User: The target is a DUF4158 domain-containing protein, possibly just one domain of it, and the binder is an antibody Fv.

Target: MRRTPTISPLKPDQRSFLRRLNQVDGEYLMATGLRDKLAACALVQIGYARRHPVFPHHFVIAAAGEYYLDRIMRAD

Starting Fv: VH: EVKLHQSGAELVNPGASVKISCKAPGYTKTVSYFEWVKQRPGHGLEWIGEILLPGGKANYNEKFKDKATFTADTSSNTAYMQLSSLTSDDSAVYYCAKGRGRYWGQGTTVTVSS VL: DIELTQSPSSMYASLGERVTITCKASQDVQDYLNWFQQKPGKSPKTLIYHGLRLKDGVPSRFSGSGSGQDYSLIISSLEFEDMGIYYCLQTYKFPYTFGGGTKLELK

Computed backbone of the complex, before any changes:
């Protein structure tokens, strides 16, 4: 049985960018503009997203970010 | 389900070049990466690198930087890999993939004759 | 480069048997680990991604476990169609690397 992960509240900009990362089905997405870059950096810091090791401002969803979105989509 | 279609098998002479294509259905409004993988019996699978569409920026495994060259045609959502200066060690099945290994093409067999 | 070591390299198993295949990484890959199956003459078919997530359309008898450096693919009850070669793939750091494979044959 898996441990129930802790859900951290995300700011609207962070959640929006995380959803866009999830929609690209394992691809990297480029953050454009300051709002998206700040959101992406925050998501990386908490482990919900990861930077492309070569291309700056490209990010991919991490497993923890996918789990977060799964949990909030099922919550009442 | 993403379906990747690769070009057909190639029989080529040593020292020649070959170009393999991989076509995918397009993503609306998203960046897309194509991965390339080499498979030989006895040598397993090796990641050759990736190419970013649009724009065509490439990221190569250092082992293949002098062997493989990636290009792309964004309008047809098609990626290409050219293999140069072919030797018997280049005889393999080559795959394209997307989604960081979630989706795979059918493979293209390259046979370098003697 | 991150080295992935699969065990066993080959095995025979009977229908209905529980099968476990392991993949050990030379460093923590933080669940960026996929499992795929390949049958002779066929393209790879991804089963499990991010260490634990079953890809849509894959039978529920397949599951992944592990974290960090140690991952396993489990087939709860082997079926005839499950024969083939199983590989792990890490997508944590470039270059992406593959395990050496585990050939699964019916006893």
């Amino acid at each position: 049985m898996r441990r129930t992960p802790t859900i951290s509240p995300l700011k609207p900009d962070q959640r929006s960018f995380l959803r866009r990362l999830n929609q690209v089905d394992g691809e990297y997405l480029m953050a454009t503009g300051l709002r998206d870059k700040l959101a992406a950096c925050a998501l990386v810091q908490i482990g919900y997203a990861r930077r492309h090791p070569v291309f700056p401002h490209h990010f991919v969803i991490a497993a923890a970010g996918e789990y977060y979105l799964d949990r909030i989509m099922r919550a009442d | 389900e993403v379906k990747l279609h690769q070009s057909g098998a190639e029989l080529v002479n040593p020292g020649a070049s070959v170009k393999i294509s991989c076509k995918a259905p397009g993503y609306t409004k998203t960046v897309s990466y194509f991965e390339w993988v080499k498979q030989r019996p006895g040598h397993g699978l090796e990641w050759i690198g990736e190419i970013l569409l649009p724009g065509g920026k490439a990221n190569y495994n250092e082992k293949f930087k002098d062997k493989a060259t990636f290009t792309a045609d964004t309008s047809s959502n098609t990626a290409y890999m050219q293999l140069s200066s072919l030797t018997s060690d280049d005889s393999a099945v080559y795959y394209c993939a997307k989604g960081r290994g979630r989706y795979w093409g059918q493979g293209t067999t390259v046979t370098v004759s003697s | 480069d991150i080295e992935l070591t699969q065990s066993p390299s080959s095995m025979y198993a009977s229908l209905g048997e529980r099968v476990t295949i392991t993949c050990k990484a030379s460093q923590d890959v933080q669940d960026y680990l996929n499992w795929f199956q390949q049958k002779p003459g066929k393209s790879p078919k991804t089963l499990i991604y991010h260490g634990l997530r079953l890809k849509d359309g894959v039978p529920s008898r397949f599951s992944g476990s592990g974290s960090g450096q140690d991952y396993s693919l489990i087939i709860s009850s082997l079926e005839f169609e499950d024969m083939g070669i199983y590989y792990c793939l890490q997508t944590y750091k470039f270059p992406y690397t593959f395990g050496g494979g585990t050939k699964l044959e019916l006893k």

Where is the site?

Advisor: It is mostly loops, around target D25–M30 and H52–H58, with neighbouring strand and helix residues. Numbering runs sequentially along each chain. All structures and outcomes here are computed predictions about the interface, not measurements.

User: What does heavy Y33→R do in CDR-H1?

Advisor: The starting Fv has no reliable pose, so Y33 has no known partners. The edit is predicted to be damaging. The mutant also lacks a dependable pose, leaving no contacts to explain why.

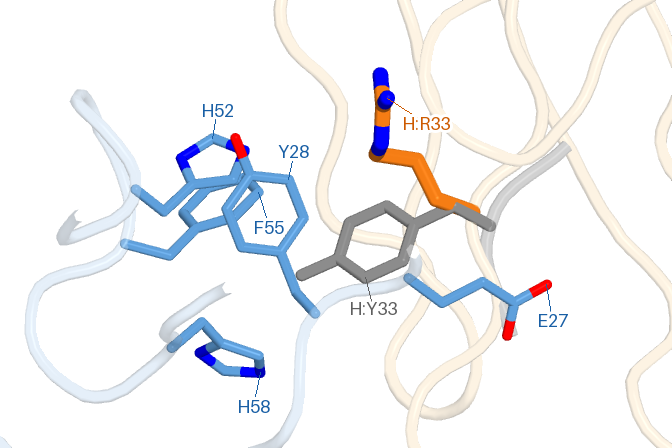
Heavy Y33→R near target Y28, H52 and F55, with the old side chain gray, the new one orange and target residues blue. The close-ups each come from a single predicted structure, whose polar contacts are dashed; the text goes by what most predictions agree on, which may be fewer bonds.

User: What about heavy Y33→F with light Y92→W in CDR-L3?

Advisor: Neither tyrosine has defined contacts. The modelled interface improves, and this mutant becomes the template, the best design so far. Heavy F33 nestles against target Y28, H52 and F55, while light W92 lies against target R50 and makes a backbone hydrogen bond to it. The aromatic patch plausibly prefers a ring without a hydroxyl, though either edit could be responsible.

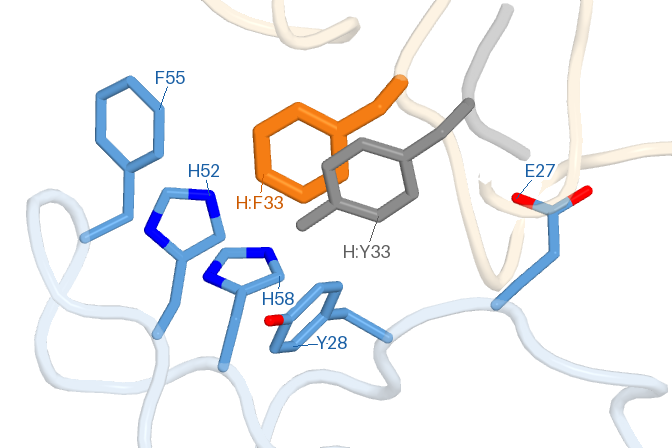
Heavy Y33→F near target Y28, H52 and F55.

User: And heavy G55→E with light Y32→R?

Advisor: G55, in CDR-H2, has no stable contact; Y32, in CDR-L1, rests on target R50. The modelled interaction gets stronger, and both edits are kept. Light R32 hydrogen-bonds to the target I61 backbone, while heavy E55 grazes target M30 and H58. The pose shifts too: heavy N59 reaches target H52, and heavy K98 loses a salt bridge to target E27. The gain may reflect that whole rearrangement.

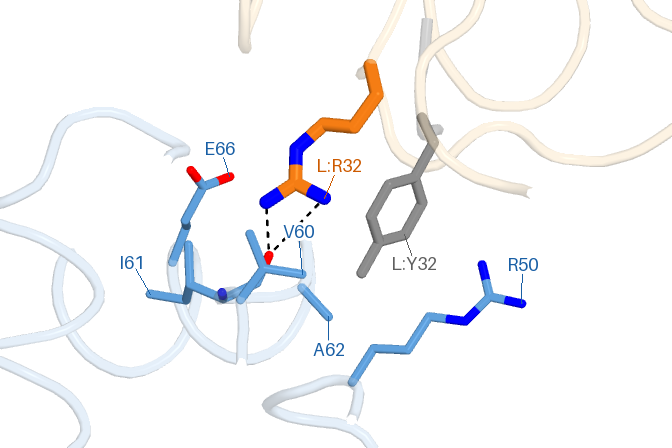
Light Y32→R near target R50, I61 and E66.

User: What happens with light W92→F?

Advisor: W92 now touches target R50 and A62. The edit is predicted to be advantageous and joins the template. F92 keeps the packing and backbone hydrogen bond with R50 but leaves A62. Perhaps the smaller ring fits more easily; the contacts show no clear cause.

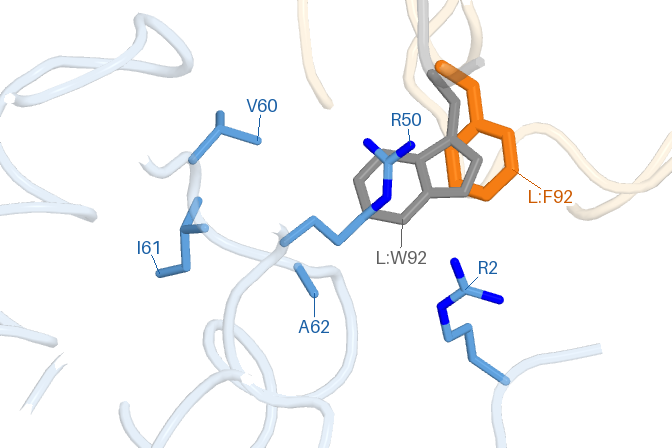
Light W92→F near target R50 and A62.

User: How about heavy N59→K with light R53→F?

Advisor: N59 sits against target H52, V54 and F55, and R53, in CDR-L2, forms salt bridges with target D25 and E66. The modelled interface deteriorates sharply. No reliable pose remains. Phenylalanine cannot pair with those acids, a likely cost, although the lysine may also disturb the packing.

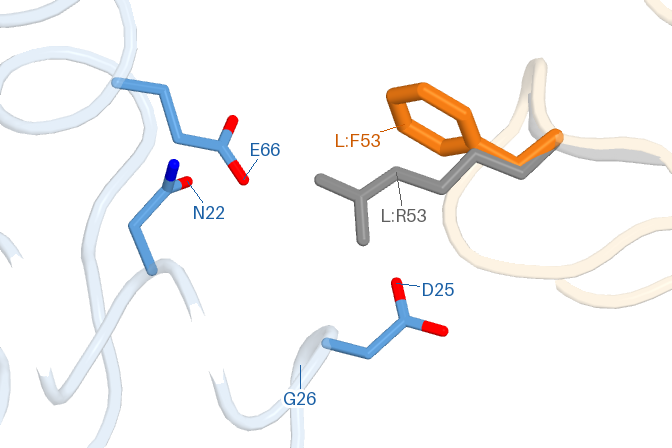
Light R53→F, overlaid on the earlier pose, near target D25 and E66.

User: What of heavy F33→V with light Q30→Y?

Advisor: F33 contacts target Y28, H52, F55 and H58; Q30, in CDR-L1, touches target A63. The pair is predicted to be severely damaging, and the pose becomes uncertain. Valine is probably too short to span the aromatic patch, but the tyrosine's share is unknown.

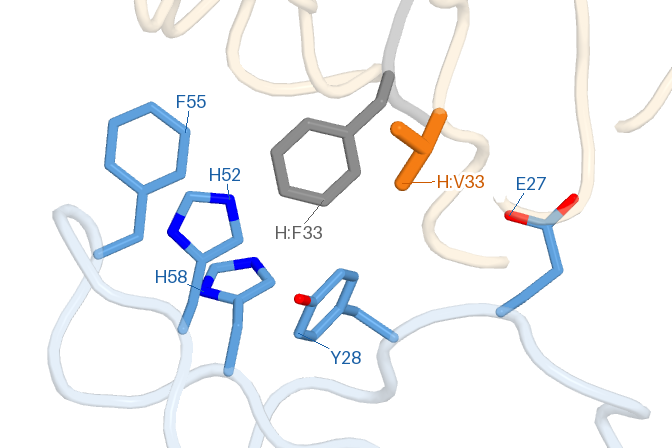
Heavy F33→V near target Y28, H52, F55 and H58.

User: And heavy L52→F with heavy Y103→H?

Advisor: L52 leans on target F55 and H58, while Y103, in CDR-H3, has no persistent partner. The modelled interaction gets much weaker, with no trustworthy pose. A rigid ring may crowd the leucine's space, or histidine may unsettle CDR-H3.

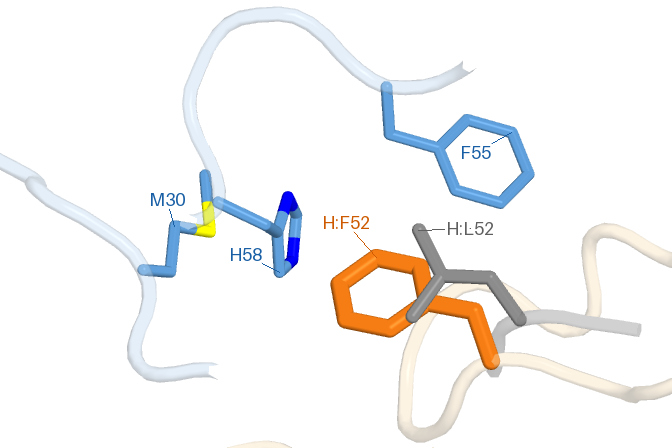
Heavy L52→F near target F55 and H58.

User: What does light Q30→E do alone?

Advisor: Q30 rests against target A63. The modelled interface improves, so E30 is carried forward. It touches the same alanine, which doesn't explain the gain; a carboxylate may be a better acceptor for the nearby backbone.

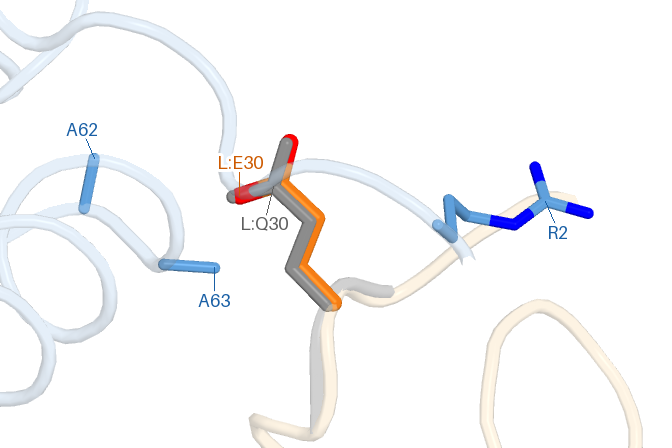
Light Q30→E near target A62 and A63.

User: And heavy P54→E?

Advisor: This CDR-H2 proline makes no lasting contact. The edit is predicted to be tolerated, without benefit, so the template stands. E54 finds no partner either. Heavy R100 trades packing on target Y28 for a salt bridge to target E27, and such shifts may cancel out.

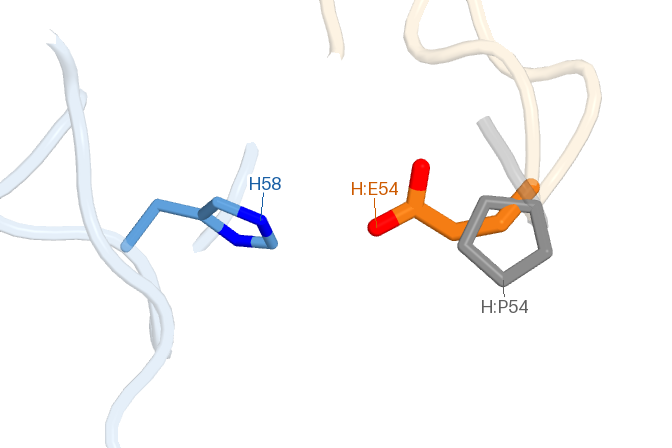
Heavy P54→E near target H58.

User: What about reversing a charge with light K93→D?

Advisor: K93, in CDR-L3, has no steady partner. The modelled interaction gets stronger, and D93 enters the template. It only brushes target R50, but heavy R100 and light R32 no longer sit close to that arginine. Less repulsion between positive charges is the likely benefit.

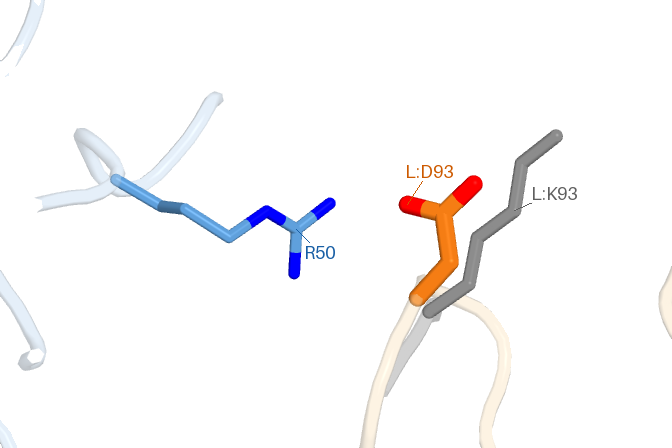
Light K93→D near target R50.

User: How do light D31→Y and light L52→K fare together?

Advisor: Neither original residue contacts the target consistently. The modelled interface deteriorates. Y31 skims target Y67 and K52 finds no partner, while light R53 loses its salt bridge to target E66 and light H50 leaves target G26. One or both edits may be displacing these neighbours.

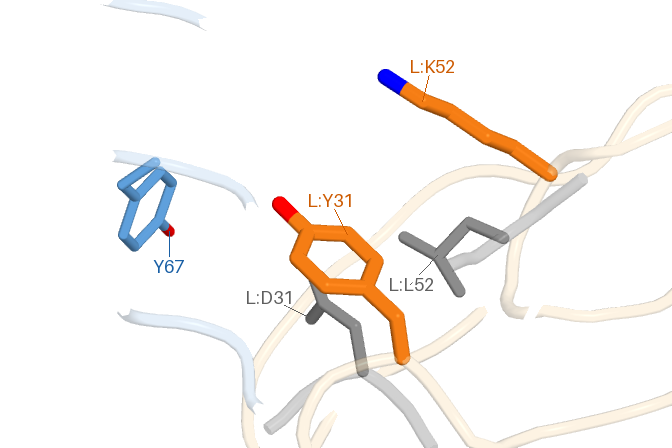
Light D31→Y and L52→K, with target Y67.

User: And heavy V31→P with light Y96→R?

Advisor: V31, in CDR-H1, touches target E27; Y96, in CDR-L3, just reaches target Y28. The modelled interaction is essentially unchanged, and neither edit is kept. P31 meets target M30 instead, and R96 remains marginal against Y28, suggesting that both positions are peripheral.

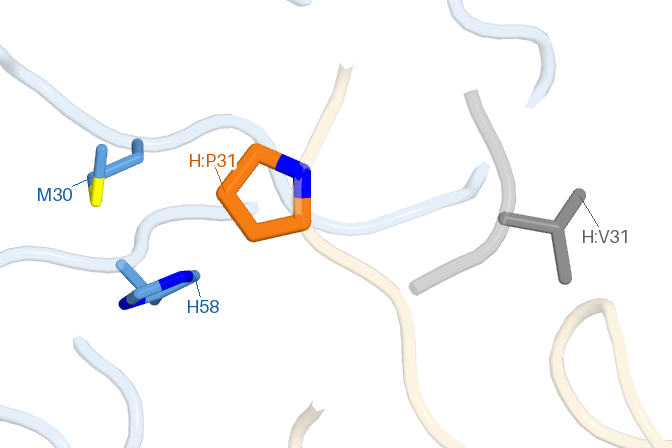
Heavy V31→P, with the old binder overlaid on the new pose, near target M30 and H58.

User: What does heavy R100→M do in CDR-H3?

Advisor: R100 hydrogen-bonds to the target G26 backbone and lies against target Y28. The edit is predicted to be damaging. Methionine contacts target E27 and Y28, but its side chain cannot donate that bond, and light Y49 loses its hydrogen bond to target D25. Packing alone seems a poor substitute on this acidic loop.

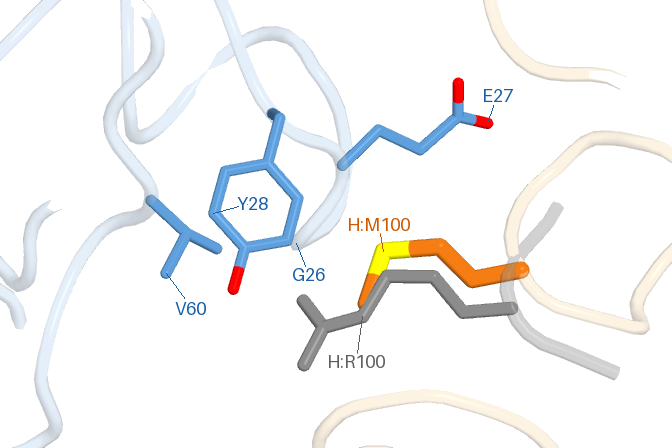
Heavy R100→M near target G26, E27 and Y28.

User: How about heavy S32→N?

Advisor: S32 has no regular target contact. The edit is predicted to be tolerated but no better, so serine stays. N32 has none either. Heavy V31 gains packing on target Y28, L29 and H58 while heavy F33 leaves H58, apparently an even exchange.

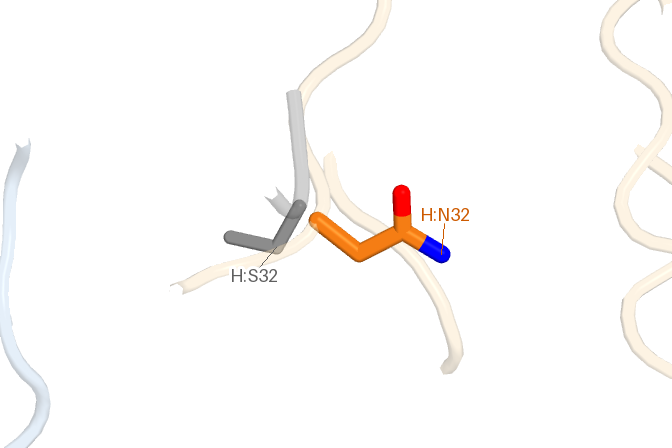
Heavy S32→N, with no target residue close enough to draw.

User: And light R32→K?

Advisor: In the template, R32 hydrogen-bonds to the target I61 backbone and forms a salt bridge with target E66. The modelled interaction gets far weaker. Lysine keeps the I61 bond but misses E66; light E30 also loses target A63, and light Y49 its bond to target D25. Arginine's longer, forked side chain probably serves both partners at once, which charge alone cannot ensure.

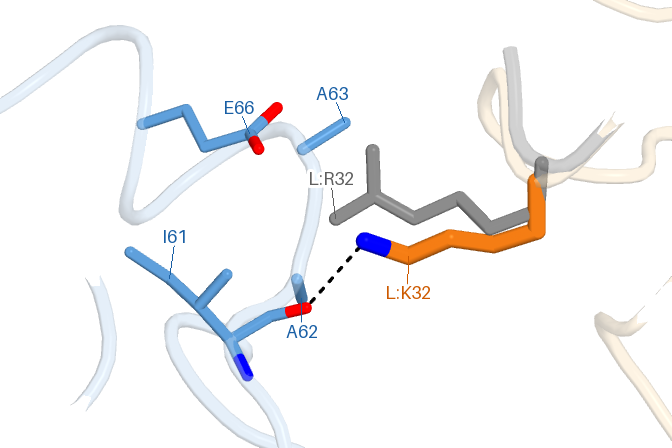
Light R32→K near target I61, A63 and E66.

User: Which design is best overall?

Advisor: The template carrying heavy Y33→F and G55→E, and light Q30→E, Y32→R, Y92→F and K93→D. Its modelled interface is confident and far better than the starting one.

Final Fv: VH: EVKLHQSGAELVNPGASVKISCKAPGYTKTVSFFEWVKQRPGHGLEWIGEILLPEGKANYNEKFKDKATFTADTSSNTAYMQLSSLTSDDSAVYYCAKGRGRYWGQGTTVTVSS VL: DIELTQSPSSMYASLGERVTITCKASQDVEDRLNWFQQKPGKSPKTLIYHGLRLKDGVPSRFSGSGSGQDYSLIISSLEFEDMGIYYCLQTFDFPYTFGGGTKLELK

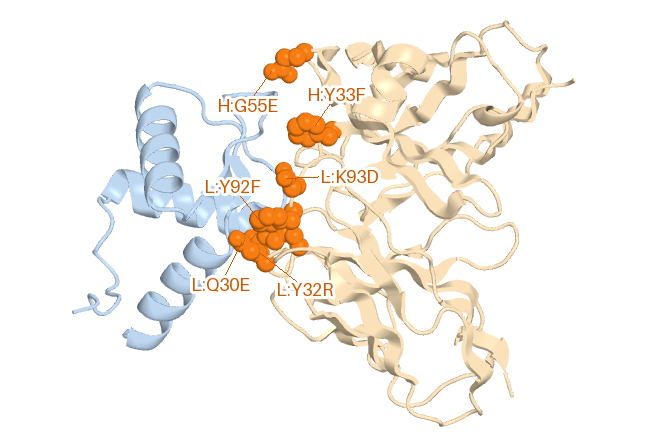
The whole final complex, with the target pale blue, the binder pale orange and side chains that differ from the start as orange spheres.

User: What does this target want from a binder?

Advisor: The predictions favor hydrophobic packing on the target's aromatic patch of Y28, H52, F55 and H58, supplied by heavy F33 and L52, with heavy N59 alongside. They favor arginines around target D25, E27 and E66: light R32 and R53, and heavy R100 and R102. Single edits support R32 and R100; the others rest on contacts or paired edits. Target R50 suits phenylalanine at light 92 and an acid at light 93, and target A63 suits glutamate at light 30.

They disfavor lysine at light 32, methionine at heavy 100, arginine at heavy 33 and extra positive charge near target R50. Paired edits also caution against shrinking heavy F33, enlarging heavy L52 or removing the charge of light R53.